Changing a nanobody against ScmD, step by step

The starting design is a 112-residue nanobody that sits across a helix and a neighbouring strand of its target, the SynChlorMet cassette protein ScmD from Marinilabiliaceae (possibly just one domain of it).

Target: MDVSLVYRKNERFVEKAIGEEKVLVPLTDNVADMNKVYNLNEVASFIYDAIDGVKSMADLKSVLLENYEVTEEVALNDIKYFITDMVDKGVLSIKS

Starting nanobody: EVQLVESGGGLVQAGGSLRLSCVASGITGIRDFMAWYRQPPGNERDWVATIVRTNLQYADSVKGRFTVSRDNAKNTLYLQMNSLEPEDTATYYCWDFFDDIWGQGTLVTVSS

Predicted starting complex, target first:
């Protein structure tokens, strides 16, 4: 029984690409809070960019496998840990 | 074998309250990412609420009425449901994100 959780990005975080990596910076009243930045390494940045409010876990796994030489299990675990961390930090939320 | 078992459902009048429990059996360790879903009669499952570590998220339809909590010592996830409405009638399921495990569900019926 598949439950398709769809994730939405919190608009109060702006992103800046730094090469293949990314920095997420929260805004308060349109002012960047540089003391609460989150760094995304290359793979995390790729997963973050793939999240579009429509892709399921299966879709994200497929996209990661197409672009990286990793096993299915590693890809799925990387996505699960990334999503867990981002939801915990309020960067992502469940789309209702 | 790992199982989630929901309990606490029943018949309640509109405006009433219920507390659902989801007990994890055969599982050791912390379940970081868990959620509650509900399936109204004849409809698909709808997301209700999520707990990720200490972060709590709720569907708009239940905000302010439902509260998720957990007791790690008992491996139990709770859903406190207040101000119940007939539209809350559904089978309620708990779900573990990491292992993609569902409970069997507990029926909640809210009468007017």

Numbering runs sequentially along each chain, with no antibody scheme. The nanobody's CDR3 loop lies against the target's helix around Lys80, CDR1 meets Thr84, and CDR2 reaches Asp88 and the strand from Leu92 to Ile94. Framework tryptophans rest on the target's two ends.

Every structure here is computed, and every shift in binding is a model's prediction rather than a measurement. Each step changes nanobody residues in the template, the best design so far; the contact partners named belong to the target.

1. Q: What would you expect from lysine in place of Arg53, glycine in place of Asn55 and valine in place of Phe98? Arg53 forms salt bridges with the target's Asp85 and Asp88, Asn55 rests on Asp88, and Phe98 lies against Lys80, Tyr81 and Thr84.

A: Binding is predicted to be far weaker, so the template stays. No reliable pose emerges. Lysine keeps the charge, but shrinking the other two side chains may give up too much contact.

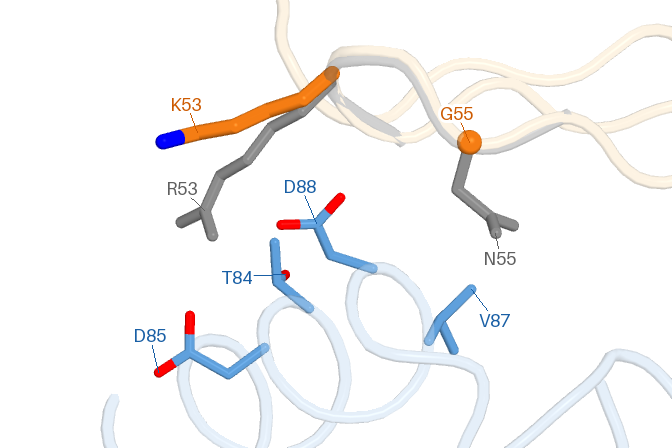
Lys53 and Gly55 overlaid on the template's pose near the target's Asp85 and Asp88, with old side chains gray, new ones orange and target residues blue. Each close-up shows one of several predicted models, with close polar atoms joined by dashes; the text goes by what most predictions agree on, which may be fewer bonds.

2. Q: Briefly, how does predicted binding respond to glutamine in place of Val52 and tyrosine in place of Phe97? Val52 touches the target's Thr84, Val87 and Asp88; Phe97 touches Met57, Lys80 and Ile83.

A: Predicted binding drops sharply, and the template stands. The model cannot settle on a pose. Both changes add bulk and polarity where nonpolar side chains sat, which may suit neither spot.

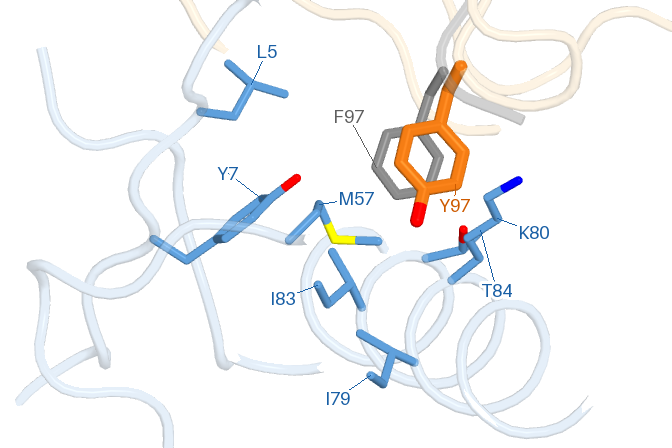
Tyr97 overlaid on the template's pose, beside the target's Met57, Lys80 and Ile83.

3. Q: True or false: modelled binding stays about equal with asparagine in place of Gln57, leucine in place of Phe97 and tryptophan in place of Phe98? Gln57 hydrogen-bonds to the target's backbone at Leu92 and Ile94, while the phenylalanines flank Lys80.

A: False; predicted binding is much worse, and the template holds. The placement is uncertain. Asparagine, one carbon shorter, might not reach the strand, though any of the three could be responsible.

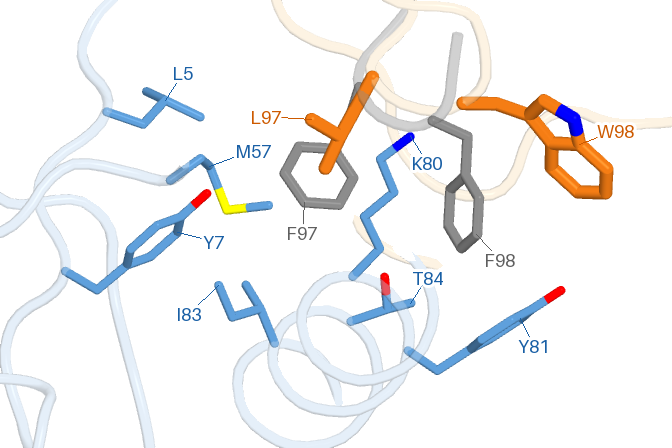
Leu97 and Trp98 overlaid on the template's pose around the target's Lys80.

4. Q: What might come of tyrosine in place of Phe33, alanine in place of Thr50 and aspartate in place of Thr54? The old residues respectively lean on the target's Thr84, graze Ile94 and graze Asp88.

A: A large loss of predicted binding, so nothing carries forward. There is no dependable pose. One suspect is the new aspartate, which would bring negative charge close to the target's Asp88.

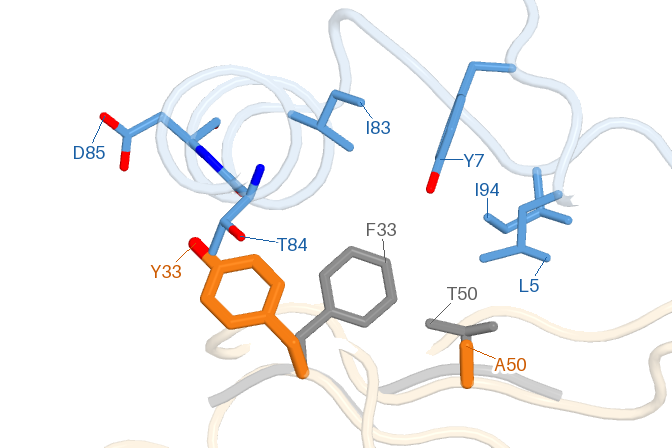
Tyr33 and Ala50 overlaid on the template's pose, near the target's Thr84 and Ile94.

5. Q: In short, what do valine in place of Phe33, asparagine in place of Thr50 and leucine in place of Phe97 do? The old residues meet the target at Thr84, at Ile94 (lightly), and at Met57, Lys80 and Ile83.

A: They badly impair predicted binding, and we keep the template. No convincing complex forms. Valine may be too short to replace the ring, and asparagine is a polar neighbour for the target's Ile94.

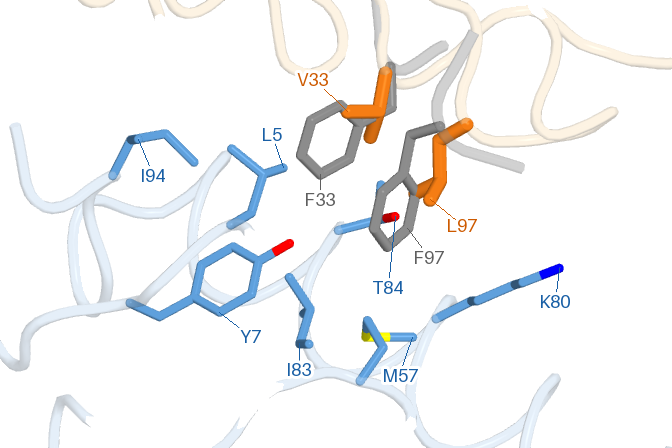
Val33 and Leu97 overlaid on the template's pose, with the target's Met57, Lys80 and Thr84.

6. Q: Is it true that leucine in place of Phe97 and glutamate in place of Asp99 leave computed binding about the same? Phe97 sits against the target's Met57, Lys80 and Ile83; Asp99 has no lasting contact.

A: False; the variant is predicted to bind better and becomes the template. Leu97 keeps Met57 and Lys80 but lets go of Ile83, Glu99 still has no steady partner, and the nanobody's Gln57 now presses on Ile94. A smaller side chain may let the nanobody settle differently, but the contacts don't clearly explain the gain. Leu97 was also in steps 3 and 5, so its companions matter.

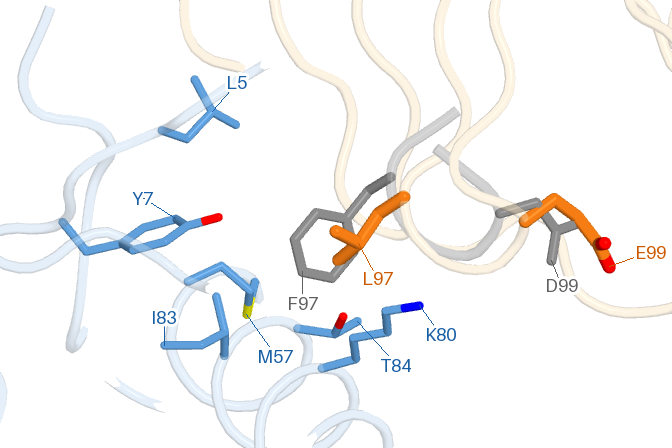
The changes to Leu97 and Glu99, with the target's Met57, Lys80 and Ile83.

7. Q: What would you expect of tyrosine in place of Phe33, serine in place of Gln57 and asparagine in place of Phe98? Phe33 now touches the target's Leu5, Tyr7 and Thr84, Gln57 holds Ser93 and Ile94, and Phe98 covers Lys80, Tyr81 and Thr84.

A: Modelled binding is much weaker; the template remains. The pose is unresolved. Serine may fall short of the strand, and asparagine offers little of a ring's nonpolar surface.

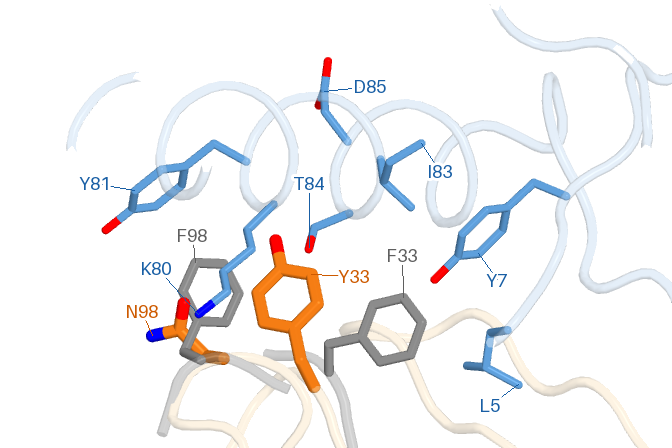
Tyr33 and Asn98 overlaid on the template's pose, near the target's Tyr7, Tyr81 and Thr84.

8. Q: Briefly, what follows from tyrosine in place of Leu97 and tryptophan in place of Phe98? Leu97 touches the target's Met57 and Lys80; Phe98 touches Lys80, Tyr81 and Thr84, and its backbone hydrogen-bonds to Lys80.

A: Predicted binding falls steeply, so the template stays. Tyr97 keeps both partners and adds a hydrogen bond to the backbone of Lys80, while Trp98 loses only Thr84. These contacts hardly explain so large a drop; two bigger rings may fit the helix awkwardly.

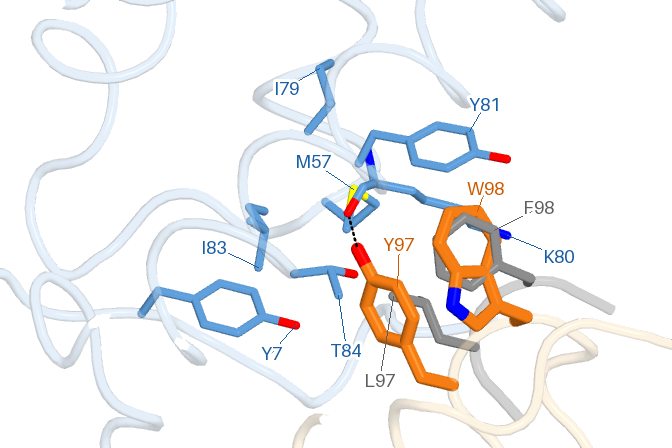
Tyr97 and Trp98 beside the target's Met57, Lys80 and Tyr81.

9. Q: True or false: valine in place of Leu97 and leucine in place of Phe98, the pair around the target's Lys80, make little difference to predicted binding?

A: False; the variant is expected to bind far worse and is set aside. It finds no trustworthy pose. Both side chains stay nonpolar but shrink, so together with step 8 this suggests a pair that is sensitive to size and shape.

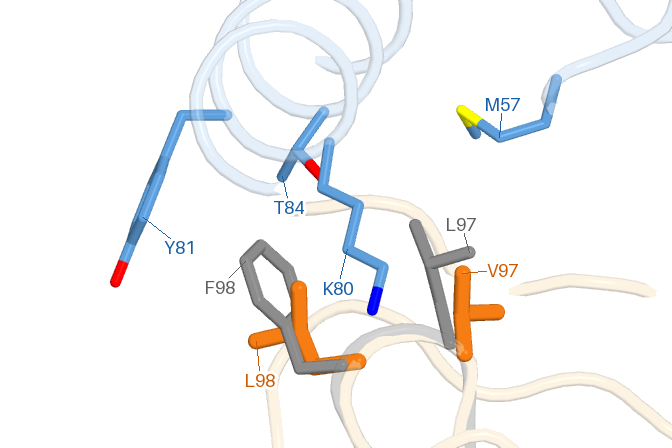
Val97 and Leu98 overlaid on the template's pose, by the target's Met57, Lys80 and Tyr81.

10. Q: How would you expect binding to move with arginine in place of Phe33, methionine in place of Gln57 and leucine in place of Phe98? The old residues respectively contact the target's Leu5, Tyr7 and Thr84; its strand at Ile94; and Lys80, Tyr81 and Thr84.

A: It is predicted to go a long way down, leaving the template intact. The model offers no firm placement. Methionine lacks glutamine's hydrogen-bonding amide, and arginine would put a charge on a largely nonpolar patch.

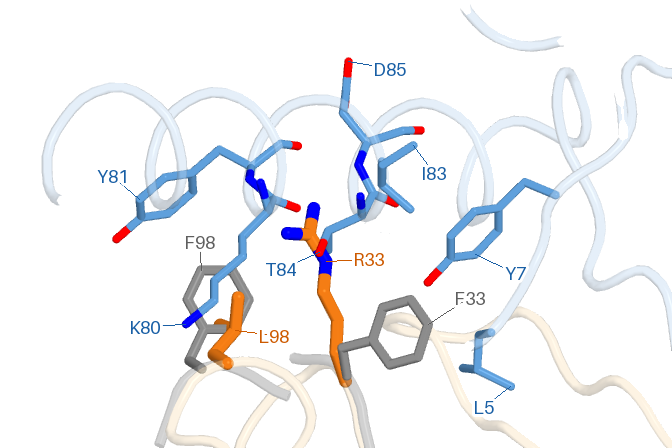
Arg33 and Leu98 overlaid on the template's pose, with the target's Leu5, Tyr7 and Tyr81.

11. Q: What about lysine in place of Phe33 and tyrosine in place of Arg53? Phe33 rests on the target's Leu5, Tyr7 and Thr84, and Arg53 pairs with Asp85 and Asp88.

A: Predicted binding suffers heavily, and the template is kept. No clear pose appears. The positive charge in effect moves from an acidic patch to a greasier one, plausibly a poor trade at both ends.

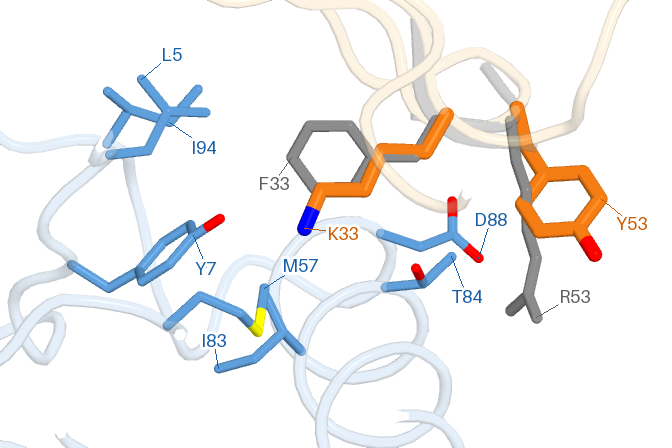
Lys33 and Tyr53 overlaid on the template's pose, near the target's Tyr7, Thr84 and Asp88.

12. Q: Is it true that predicted binding holds level with alanine in place of Val52, lysine in place of Gln57 and tryptophan in place of Phe98? Val52 touches the target's Thr84, Val87 and Asp88, Gln57 bonds to Ile94's backbone, and Phe98 lies along Lys80, Tyr81 and Thr84.

A: False; computed binding is far worse, and the template stands. The docking is unreliable. Lysine cannot both donate and accept hydrogen bonds as glutamine does, and Trp98 again appears in a variant predicted to fare poorly, though neither is tested alone.

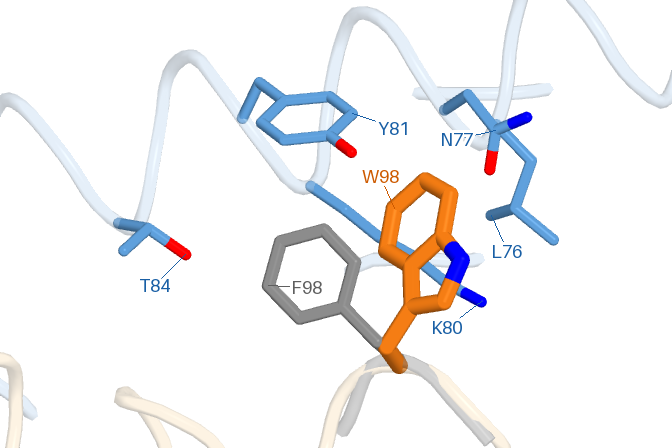
Trp98 overlaid on the template's pose, beside the target's Lys80, Tyr81 and Thr84.

13. Q: What would you predict for tyrosine in place of Phe33 and asparagine in place of Thr50? Phe33 contacts the target's Leu5, Tyr7 and Thr84, while Thr50 just brushes Ile94.

A: Binding is expected to weaken greatly, so the template continues. The pose stays in doubt. Asn50 also featured in step 5 and may sit poorly beside Ile94, but the two changes cannot be separated here.

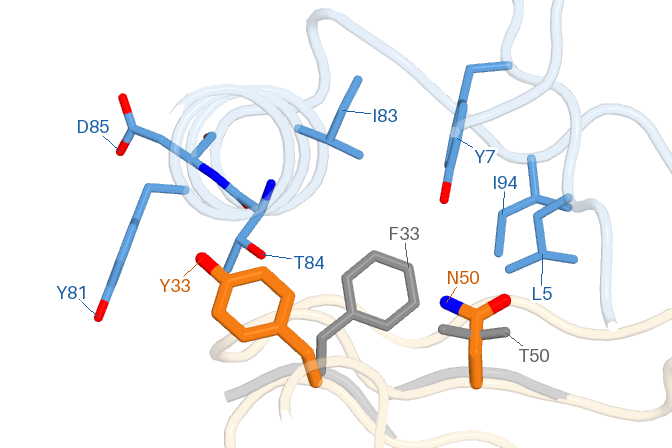
Tyr33 and Asn50 overlaid on the template's pose, with the target's Tyr7, Thr84 and Ile94.

14. Q: Briefly, what do proline in place of Asp32, alanine in place of Val52 and glutamate in place of Asp100 do? Asp32 grazes the target's Thr84, Val52 touches Thr84, Val87 and Asp88, and Asp100 has no steady partner.

A: They improve predicted binding, giving a new template. Glu100 forms a salt bridge with Lys80, Pro32 still grazes Thr84, and Ala52 keeps Val87 and Asp88. The nanobody's Phe33 gains Val87 and its Thr54 gains a backbone hydrogen bond to Asp88. Arg53 picks up Thr84 but loses its salt bridge to Asp88, Phe98 leaves Thr84, and Gln57 stops pressing on Ile94. Glutamate's extra reach and a closer fit around alanine may both help, though Ala52 did not rescue step 12.

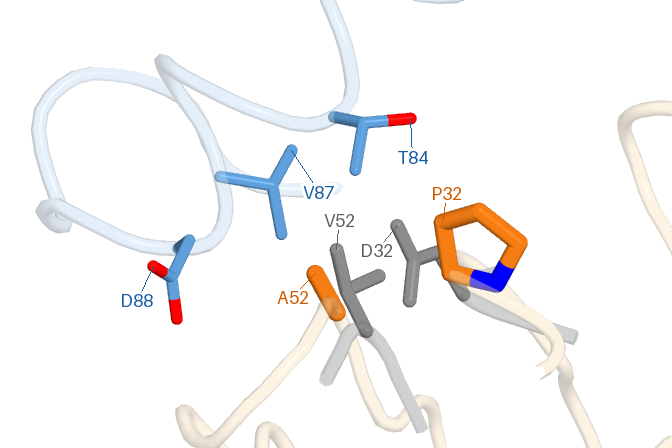
Pro32 and Ala52 near the target's Thr84, Val87 and Asp88.

15. Q: True or false: modelled binding is about equal with aspartate in place of Ile30, tyrosine in place of Phe33 and serine in place of Thr54? Ile30 makes no lasting contact, Phe33 rests on the target's Thr84 and Val87, and Thr54 hydrogen-bonds to Asp88.

A: False; this variant is predicted to bind better and takes over as template. Tyr33 keeps the ring's contacts and adds a hydrogen bond to Tyr7, Ser54 preserves the bonds to Asp88, and Asp30 has no steady partner. The nanobody's Trp47 gains Ser96, while its Tyr37 loses Leu5. The new bond may help, but Tyr33 also appeared in steps 4, 7 and 13, so any benefit seems to depend on its surroundings.

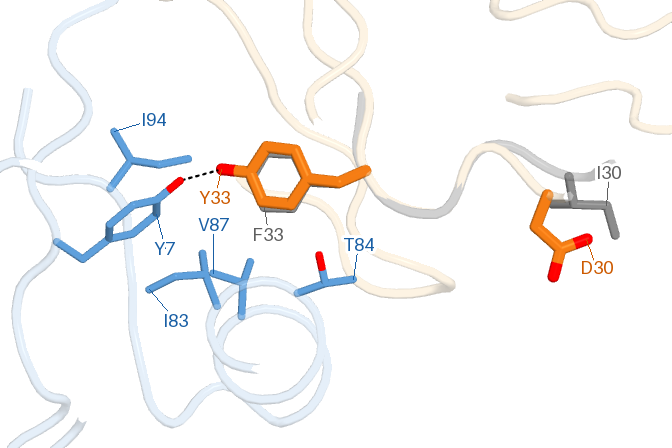
The changes to Asp30 and Tyr33, with the target's Tyr7, Thr84 and Val87.

16. Q: What would you expect from tryptophan in place of Thr50 and tyrosine in place of Ala52? Thr50 now sits against the target's Ile94, and Ala52 against Val87 and Asp88.

A: Computed binding weakens severely, so the template holds. No credible pose results. Two large rings likely overfill a space that small side chains already bridge.

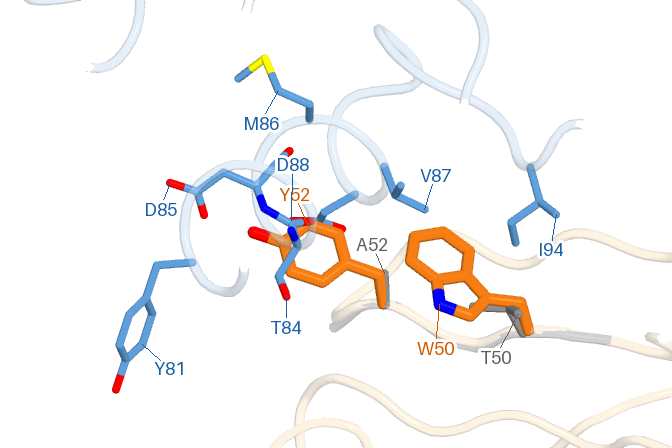
Trp50 and Tyr52 overlaid on the template's pose, by the target's Val87, Asp88 and Ile94.

17. Q: In short, how do histidine in place of Arg53, isoleucine in place of Ser54 and aspartate in place of Asn55 affect predicted binding? All three old residues contact the target's Asp88; Arg53 also touches Thr84, and Asn55 bonds to Val87's backbone.

A: Predicted binding worsens greatly, and the template is retained. The model finds no secure pose. Removing a positive charge and a hydroxyl while adding a negative charge probably makes this loop a poor partner for Asp88.

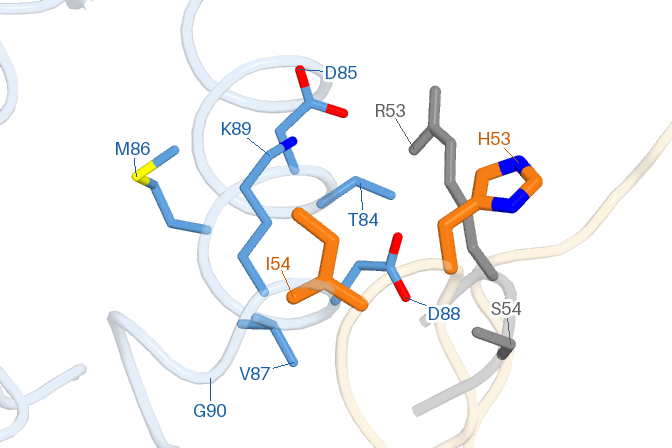
His53 and Ile54 overlaid on the template's pose, around the target's Thr84, Asp85 and Asp88.

The best design overall comes from step 15, with a confidently modelled interface and far better predicted binding than the start. It carries Asp30, Pro32, Tyr33, Ala52, Ser54, Leu97, Glu99 and Glu100.

Final nanobody: EVQLVESGGGLVQAGGSLRLSCVASGITGDRPYMAWYRQPPGNERDWVATIARSNLQYADSVKGRFTVSRDNAKNTLYLQMNSLEPEDTATYYCWDLFEEIWGQGTLVTVSS

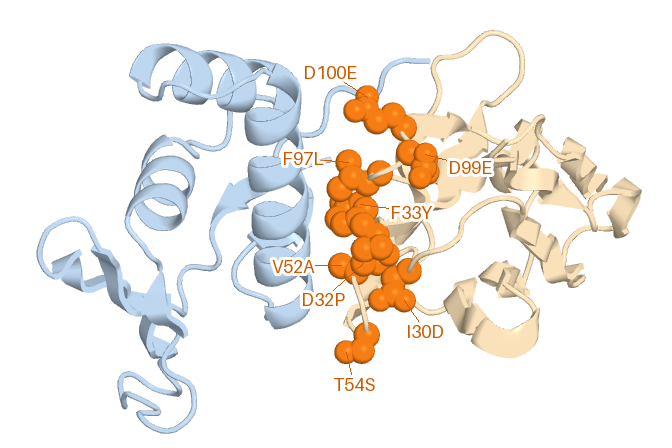
The final complex, with the target pale blue, the nanobody pale orange and side chains that differ from the start as orange spheres.

So what does ScmD want? Changes always came in groups, so the evidence is for combinations. Around the target's Lys80, the predictions favor leucine at nanobody position 97, phenylalanine at 98 and a glutamate at 100 to reach the charge. Over Thr84 and Val87 they favor a ring at 33, with tyrosine able to bond to Tyr7. At Asp88 they favor a small residue at 52, then arginine, a small hydroxyl side chain and asparagine at 53 to 55. The strand is served by the nanobody's Thr50 and the amide of Gln57, while its Trp47, Trp95 and Trp102, never varied, cover the target's ends.

The predictions disfavor combinations that put acids beside the target's Asp88, bulk at nanobody positions 50 and 52, tyrosine at 97 or a positive charge at 33. Every variant that replaces the nanobody's Thr50, Arg53, Asn55, Gln57 or Phe98 is predicted to bind far worse.